Designing a minibinder for a Symmachiella SET domain protein

Target sequence: MEVVENSKTGVSYWKIPQSKLRIRTGNTPYGQGVFACDPIPAGTALGEVRGTIIQGSDYQSDYCMDLGENQSLEPHAPYRYVNHCCEPNCELYQIDLEDESGVEHPMIVIEASRDIAVDDQLTIDYAWPAEEAIPCGCGAATCRGYIVHPDERELAVKLHSRGA

Starting binder, 87 residues: GFGGMSVFSREELKELVEYKMRLMREYVEENKVDLSEEELREILEDLREIKREAKEKFPSDRELSQMVLKAFAYYTFLLQEKAEEQQ

This is the structural model for those sequences.
């Protein structure tokens, strides 16, 4: 018998159990946000960021997520409303799942990167390119001043600080 | 090789994840084992360490990354389901 290959029998199955953690949308001074209804320990996979898969390398929106392979994800509620913070408490990961026909489907999972208390807002680092950066009001001690990839902060300052 | 190394090789990490996925199948699909909430939590902690090590030591290994992330997601949701049964 060949060594049993687990990646084909268990992990390639496309029926991931659904998360049962409770979250809610709510208002912030900057629009809607997503909040925890239960305590969430660091490392918890919160759920799938569901949405519409868009074909094309040049699709742009304020919410789309790059999937590679000339695809983007336009997220739907509730995770569409997750706001930016320069010191975020969540991260996104892409998992490629095979269906019964062997076709791969991207799945974006949102995961807590640190402990989240009840009623804390869920946040991620949007990491936008400097050209698309906007001023950041997240309030974090290490706030970069702009919603921008950490490595592109200085460029964002040069591009956007000369005036309104 | 160097049997004194404290870290797992790429292949050993792969084997550890594969074992945990077989165990998950035996628990969920075959009813051959029963995993307590504490045992699921311990497995998830192991997977968290494997995830960190894979990212640190093999950052461009997409196959390993996918295996680890899938296993981690599966067990996370199983733990959530198990914890709900106690409430």
């Amino acid at each position: 018998m060949e060594v049993v290959e687990n990646s084909k029998t268990g992990v390639s199955y496309w029926k991931i159990p659904q998360s049962k953690l409770r979250i809610r949308t709510g208002n912030t001074p900057y629009g809607q946000g997503v909040f925890a209804c239960d305590p969430i320990p660091a490392g918890t996979a919160l759920g799938e960021v569901r949405g519409t898969i868009i074909q094309g390398s040049d699709y742009q929106s304020d919410y789309c997520m790059d999937l590679g392979e000339n695809q983007s994800l336009e997220p739907h509620a509730p995770y569409r409303y997750v706001n930016h913070c320069c010191e975020p408490n969540c991260e996104l990961y892409q998992i490629d799942l095979e269906d019964e026909s062997g076709v791969e489907h991207p799945m974006i999972v949102i995961e807590a990167s640190r402990d989240i208390a009840v009623d804390d807002q869920l946040t991620i680092d949007y990491a936008w390119p400097a050209e698309e950066a906007i001023p950041c009001g997240c309030g974090a001690a290490t706030c970069r001043g702009y919603i921008v990839h950490p490595d592109e902060r200085e460029l964002a300052v040069k591009l956007h600080s000369r005036g309104a | 090789g160097f049997g004194g190394m404290s870290v797992f090789s790429r292949e050993e990490l792969k084997e550890l994840v594969e074992y945990k996925m077989r165990l998950m199948r035996e628990y969920v699909e075959e009813n051959k084992v029963d995993l307590s909430e504490e045992e699921l939590r311990e497995i998830l902690e192991d997977l968290r360490e494997i995830k960190r090590e894979a990212k640190e030591k093999f950052p461009s290994d997409r196959e390993l990354s996918q295996m680890v992330l899938k296993a981690f997601a599966y067990y996370t949701f199983l733990l959530q389901e198990k914890a709900e049964e106690q409430q």

The site combines target strand residues, including W14, Y93 to L97, V109 and E111, with loops at I16 to L21 and G43 to A45. The structures and binding effects described here all come from computation, and none is measured. Each design is compared with the parent sequence, the best so far, and substitutions always refer to the binder. The starting binder has no reliable placement on the target.

Does D46E/F72L sacrifice binding strength?

Result: No, predicted strength is about the same. Lengthening an acid in helix 3 and trading a ring for leucine in helix 4 leaves the binder still without a dependable pose. Neither substitution is kept.

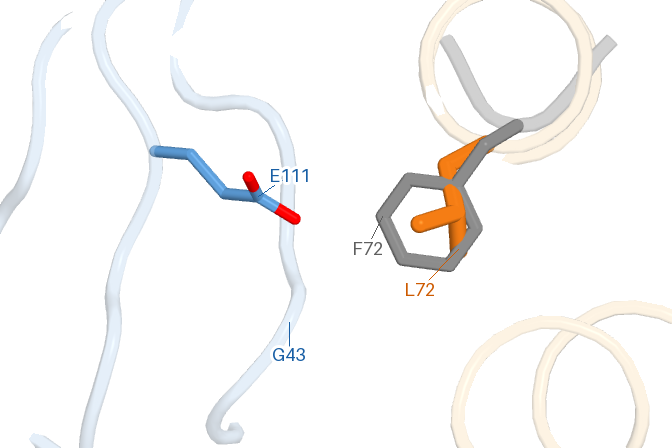
F72L near target G43 and E111, with the old side chain gray, the new one orange and target residues blue. In every panel, a dashed line is a polar contact in that particular model; some don't hold up in repeat predictions, and the text doesn't count them.

Suppose we introduce T76S/L78A. What happens to binding?

Result: Predicted binding increases, and a credible pose appears. In helix 4, S76 touches target A45 and hydrogen-bonds to its backbone, while A78 rests on target P17. Smaller side chains may let the helix approach these loops. Both enter the parent sequence.

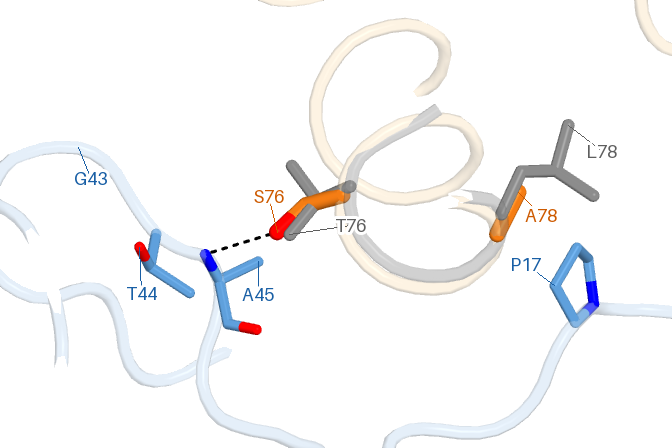
T76S/L78A with target P17, G43, T44 and A45.

Is Q66L/A73P likely to make the binder stickier?

Result: No, it is predicted to be far less sticky, and the pose becomes uncertain. Q66 hydrogen-bonds to the backbone of target Q94 and D96, which leucine's side chain cannot do. A73 only grazes the target, but proline there may distort helix 4. The parent sequence stands.

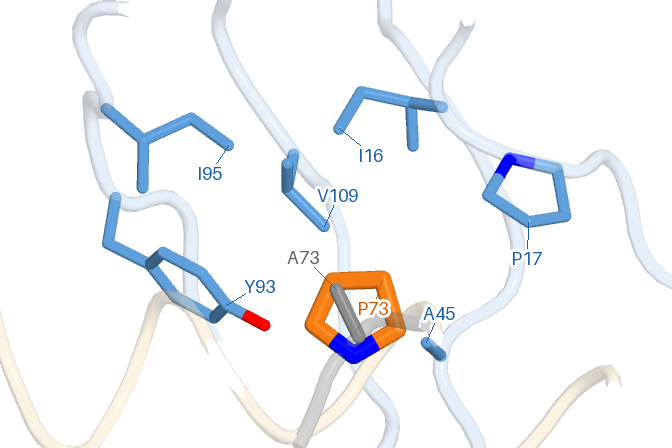
A73P with target A45, I95 and V109.

True or false: R62Y/Y74F would favor binding.

Result: True, as modelled. In helix 4, R62 has no lasting contact, whereas Y62 brushes target D96. F74 keeps tyrosine's packing on target W14 and I16 and adds P17 and L97, a nonpolar patch suited to a ring. Both are kept, though their contributions cannot be separated.

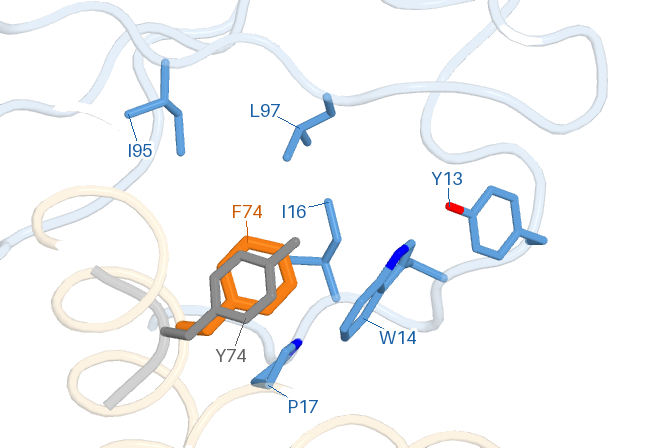
Y74F with target W14, I16, P17 and L97.

Is F74E/A78L an upgrade?

Result: No, a predicted downgrade, with a shifted pose. E74 hydrogen-bonds to target W14 and still packs on it, but loses I16, P17 and L97. L78 loses alanine's contact with target P17. A charge probably suits this greasy patch poorly, and leucine may be too bulky. Both are dropped.

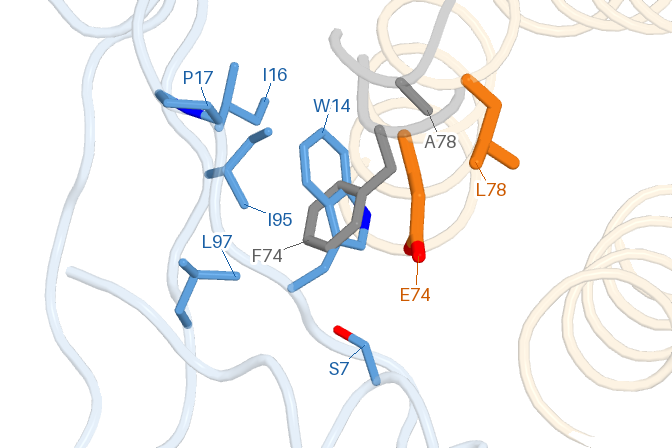
F74E/A78L with target W14, I16, P17 and L97.

Does R25F/F77H make the binder bind better?

Result: No, predicted binding is far worse, with no trustworthy pose. In the parent sequence, R25 of helix 2 hydrogen-bonds to target Y13 and packs on Y13 and W14, while F77 of helix 4 lies against target P17, S19, A45, G47 and M107. Phenylalanine cannot make that hydrogen bond, and histidine is a smaller, more polar ring. Neither is kept.

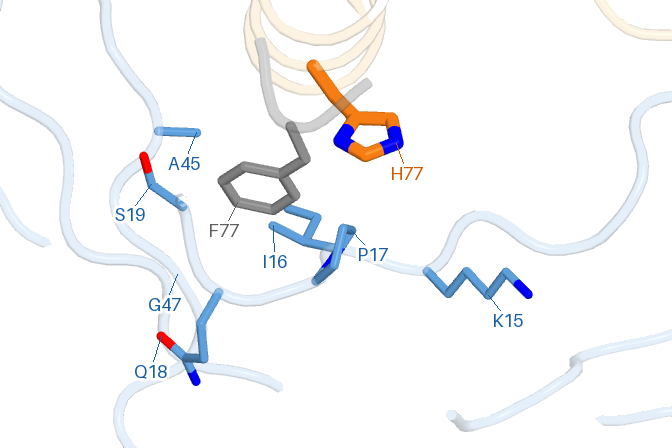
F77H with target P17, S19, A45 and G47.

Does E29V/F72T sacrifice binding strength?

Result: No, predicted strength improves. In helix 2, E29 hydrogen-bonds to the backbone of target W14 and K15, whereas V29 merely grazes K15. F72 packs on target G43, while T72 only skims G43, A45 and E111. These thinner contacts do not explain the gain. Both substitutions carry forward.

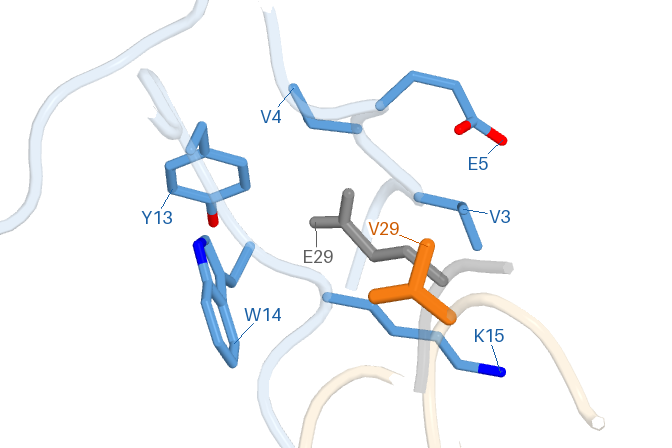
E29V with target Y13, W14 and K15.

What happens to binding if we introduce E81L/E84W?

Result: Predicted binding falls sharply and the pose moves. Near the end of helix 4, E81 packs on target P17, Q18 and K20 and hydrogen-bonds to the Q18 backbone, whereas L81 holds no contact. W84 still touches target K20 but gives up the salt bridge. This polar loop appears to prefer the glutamates, which stay.

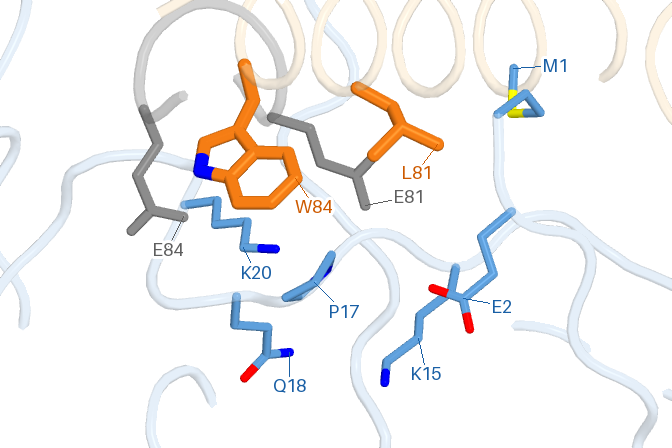
E81L/E84W with target P17, Q18 and K20.

Is F77H/E84D likely to make the binder stickier?

Result: No, the prediction is much less sticky, with a displaced pose. The shorter D84 preserves the salt bridge to target K20, but H77 retains only target P17 from phenylalanine's broad footprint. Both designs containing F77H fare badly, which points toward that substitution without isolating it. The parent sequence is unchanged.

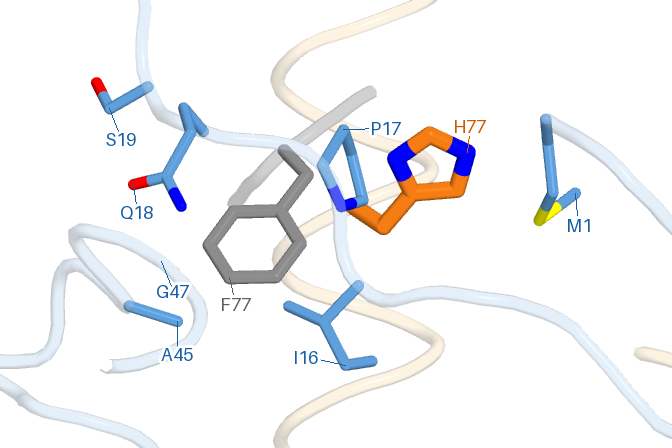
F77H with target P17, Q18, S19, A45 and G47.

True or false: K51Y/E81Q would favor binding.

Result: False; it is predicted to disfavor binding strongly, and no dependable pose remains. K51 in helix 3 forms a salt bridge with target E111, which tyrosine cannot replace. Q81 keeps glutamate's shape but removes its charge near target K20. Either loss could matter, and both substitutions are discarded.

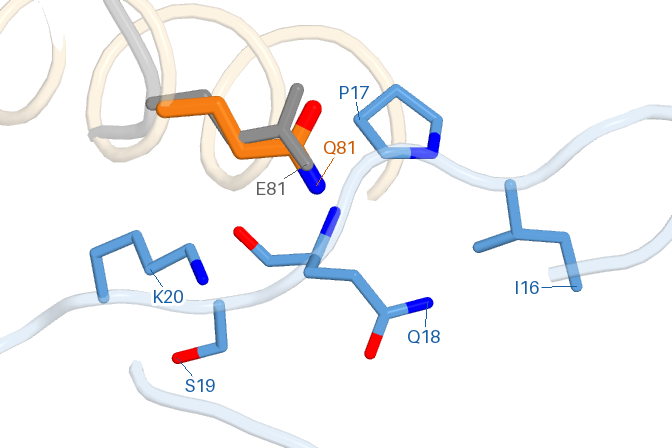
E81Q laid onto the earlier design's pose, with target P17, Q18 and K20.

Is Q66L/T72M an upgrade?

Result: No, a large predicted downgrade, with an unresolved pose. Leucine again removes Q66's hydrogen bond to the target Q94 backbone, while methionine lengthens a side chain that only skims the target. The repeat suggests that position 66 needs its polar group, though M72 may contribute. Neither is kept.

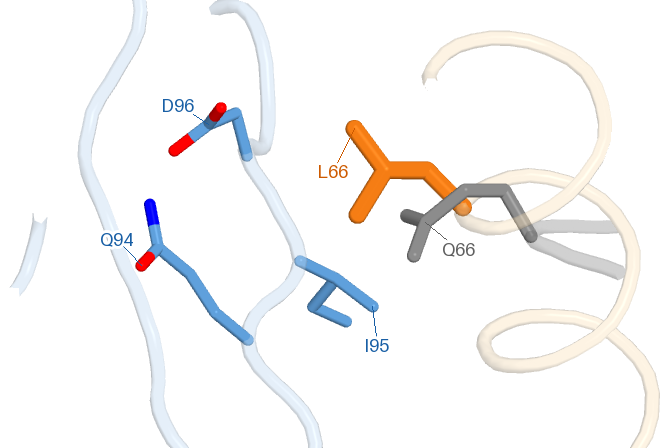
Q66L with target Q94, I95 and D96.

Does K51R/F74Y make the binder bind better?

Result: Yes, predicted binding goes up, in a shifted pose. R51 maintains the salt bridge to target E111. Y74 keeps target I16 and exchanges L97 for M1 and W14. Elsewhere, binder M24 reaches target M1 and binder V29 reaches target V3. Both substitutions carry forward, restoring tyrosine at 74, whose value may depend on its surroundings.

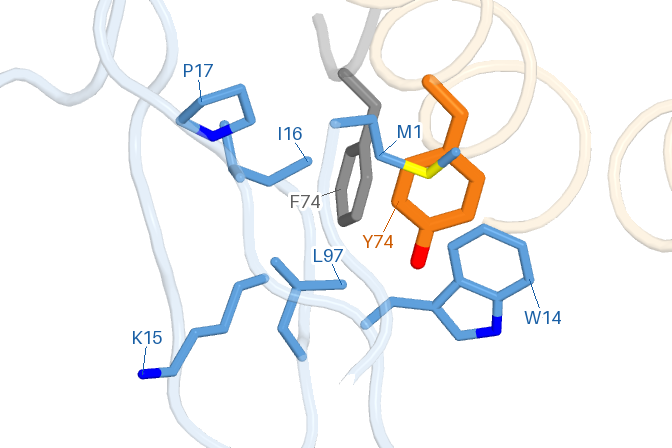
F74Y with target M1, W14, I16 and L97.

Does R48L/Y74F sacrifice binding strength?

Result: Yes, much predicted strength is sacrificed. In helix 3, L48 still packs on target G43 but lacks arginine's salt bridge to target E111. F74 leaves target M1 and W14, touching I16 and L97. Either loss may be responsible, and the parent sequence stands.

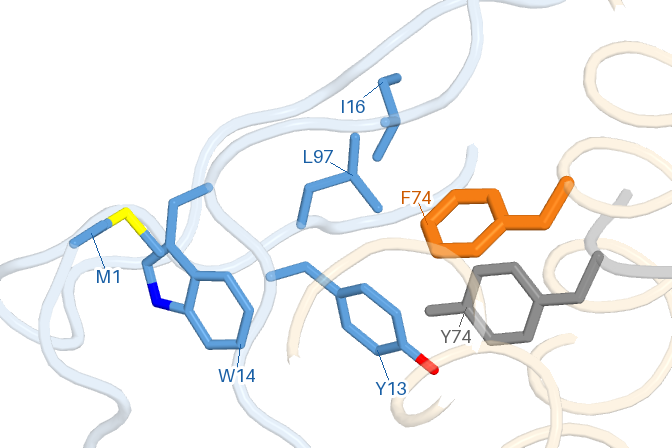
Y74F with target M1, W14, I16 and L97.

Suppose we introduce M24Y/Y74F. What happens to binding?

Result: Predicted binding drops steeply as the pose shifts. M24 in helix 2 packs on target M1 and W14, whereas the stiffer Y24 only grazes W14 through P17. F74 also loses target M1, and binder R48 loses its salt bridge. Neither substitution is kept.

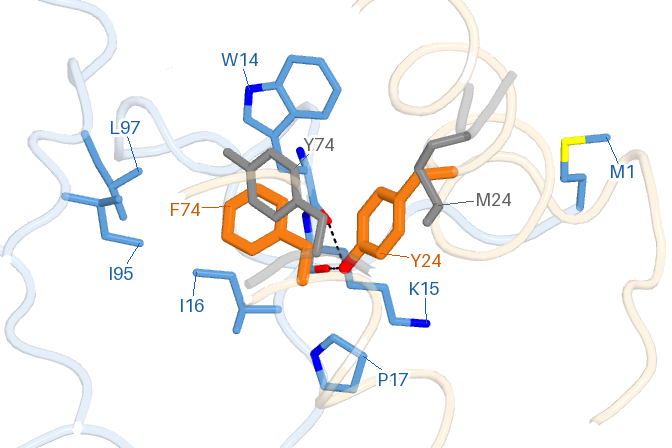
M24Y/Y74F with target M1, W14, I16 and L97.

Is M24Y/D34E likely to make the binder stickier?

Result: No, it is expected to be far less sticky. Y24 packs on target W14 and hydrogen-bonds to the K15 backbone, but loses M1. Binder contacts from V29 to target V3 and from R48 to target E111 disappear again. Loop position 34 has no persistent contact either way, so tyrosine's bulk is the likelier cause. Both are dropped.

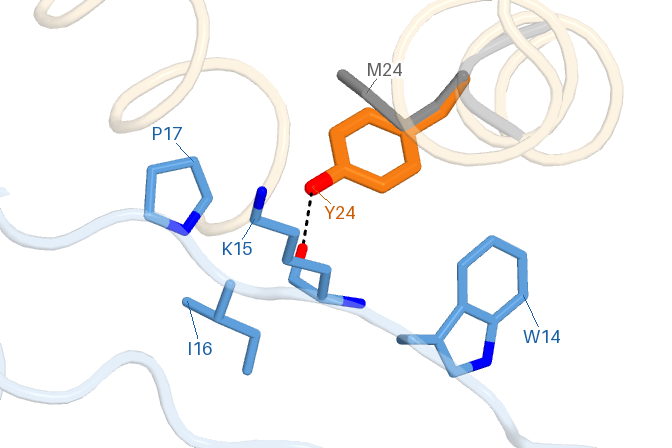
M24Y with target W14, K15, I16 and P17, the old binder laid onto the new pose.

True or false: V33I/R48L would favor binding.

Result: False; it would strongly disfavor binding in the prediction. Loop position 33 makes no lasting contact before or after. L48 only brushes target G43 and E111, so losing arginine's packing and salt bridge plausibly accounts for the drop in this setting. The parent sequence stands.

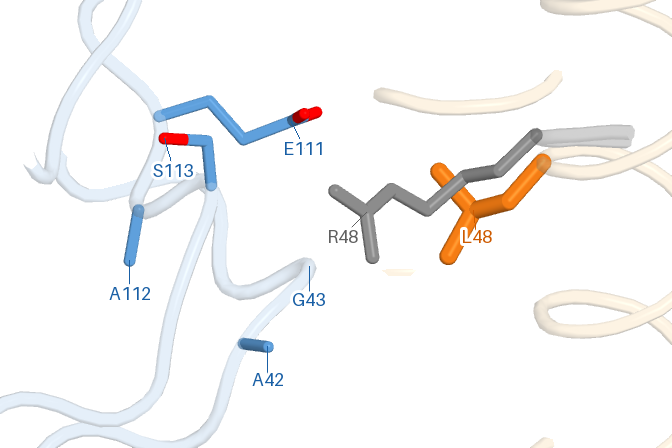
R48L with target G43 and E111.

Is F8M/L44H/R48L/A73L an upgrade?

Result: Yes, a predicted upgrade. In helix 3, L44 only grazes target G43, whereas H44 packs on it and hydrogen-bonds to its backbone. In helix 4, L73 packs on target I16 and V109, where alanine hardly reaches the surface. Loop position 8 remains without steady contact. L48 again forfeits the salt bridge but packs on target G43, so the new contacts may compensate for a substitution that otherwise accompanies losses. All four are kept, with no single one earning the credit.

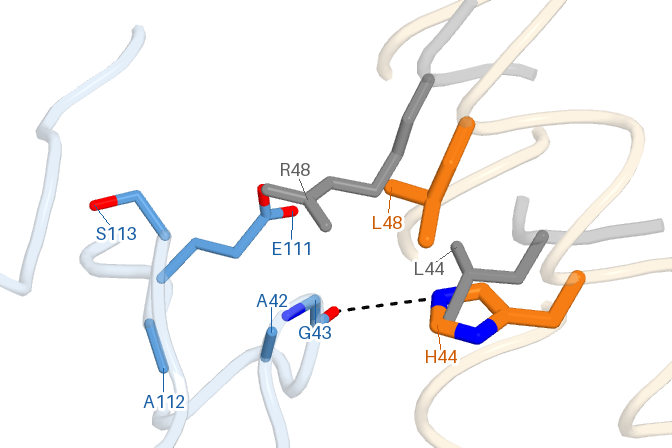
L44H/R48L with target A42, G43 and E111.

This last design is the best overall, with a confidently modelled interface and far better predicted binding than the start. It carries F8M/E29V/L44H/R48L/K51R/R62Y/F72T/A73L/T76S/L78A.

Final binder: GFGGMSVMSREELKELVEYKMRLMREYVVENKVDLSEEELREIHEDLLEIRREAKEKFPSDYELSQMVLKATLYYSFALQEKAEEQQ

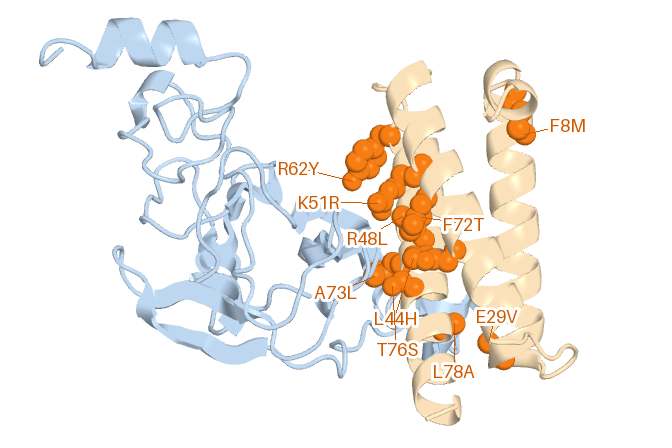
The whole final complex, with the target pale blue, the binder pale orange and side chains that differ from the start as orange spheres.

The predictions favor an interface built mainly on binder helix 4. Its nonpolar core has L69 on target Y93 and I95, L73 on target I16 and V109, an aromatic ring at 74 on target W14 and I16, and F77 across target P17 to S19 and A45. Tyrosine is preferred at 74 in the later designs. Small side chains appear to suit 76 and 78.

Around that core, the predictions favor hydrogen bonds to target backbone: binder Q66 to Q94 and D96, binder S76 and Q80 to A45, and binder H44 to G43. They also favor glutamate at binder 81 and complementary charges, with binder R25, R51 and E84 facing target E5, E111 and K20, respectively. From helix 2, flexible M24 and compact V28 cover target W14.

The predictions argue against binder tyrosine at 24, leucine at 66, proline at 73, glutamate at 74, histidine at 77 and removing the charges at 51, 81 or 84, although all were tested alongside other substitutions. Leucine at 48 is favored only in the design that also supplies H44 and L73.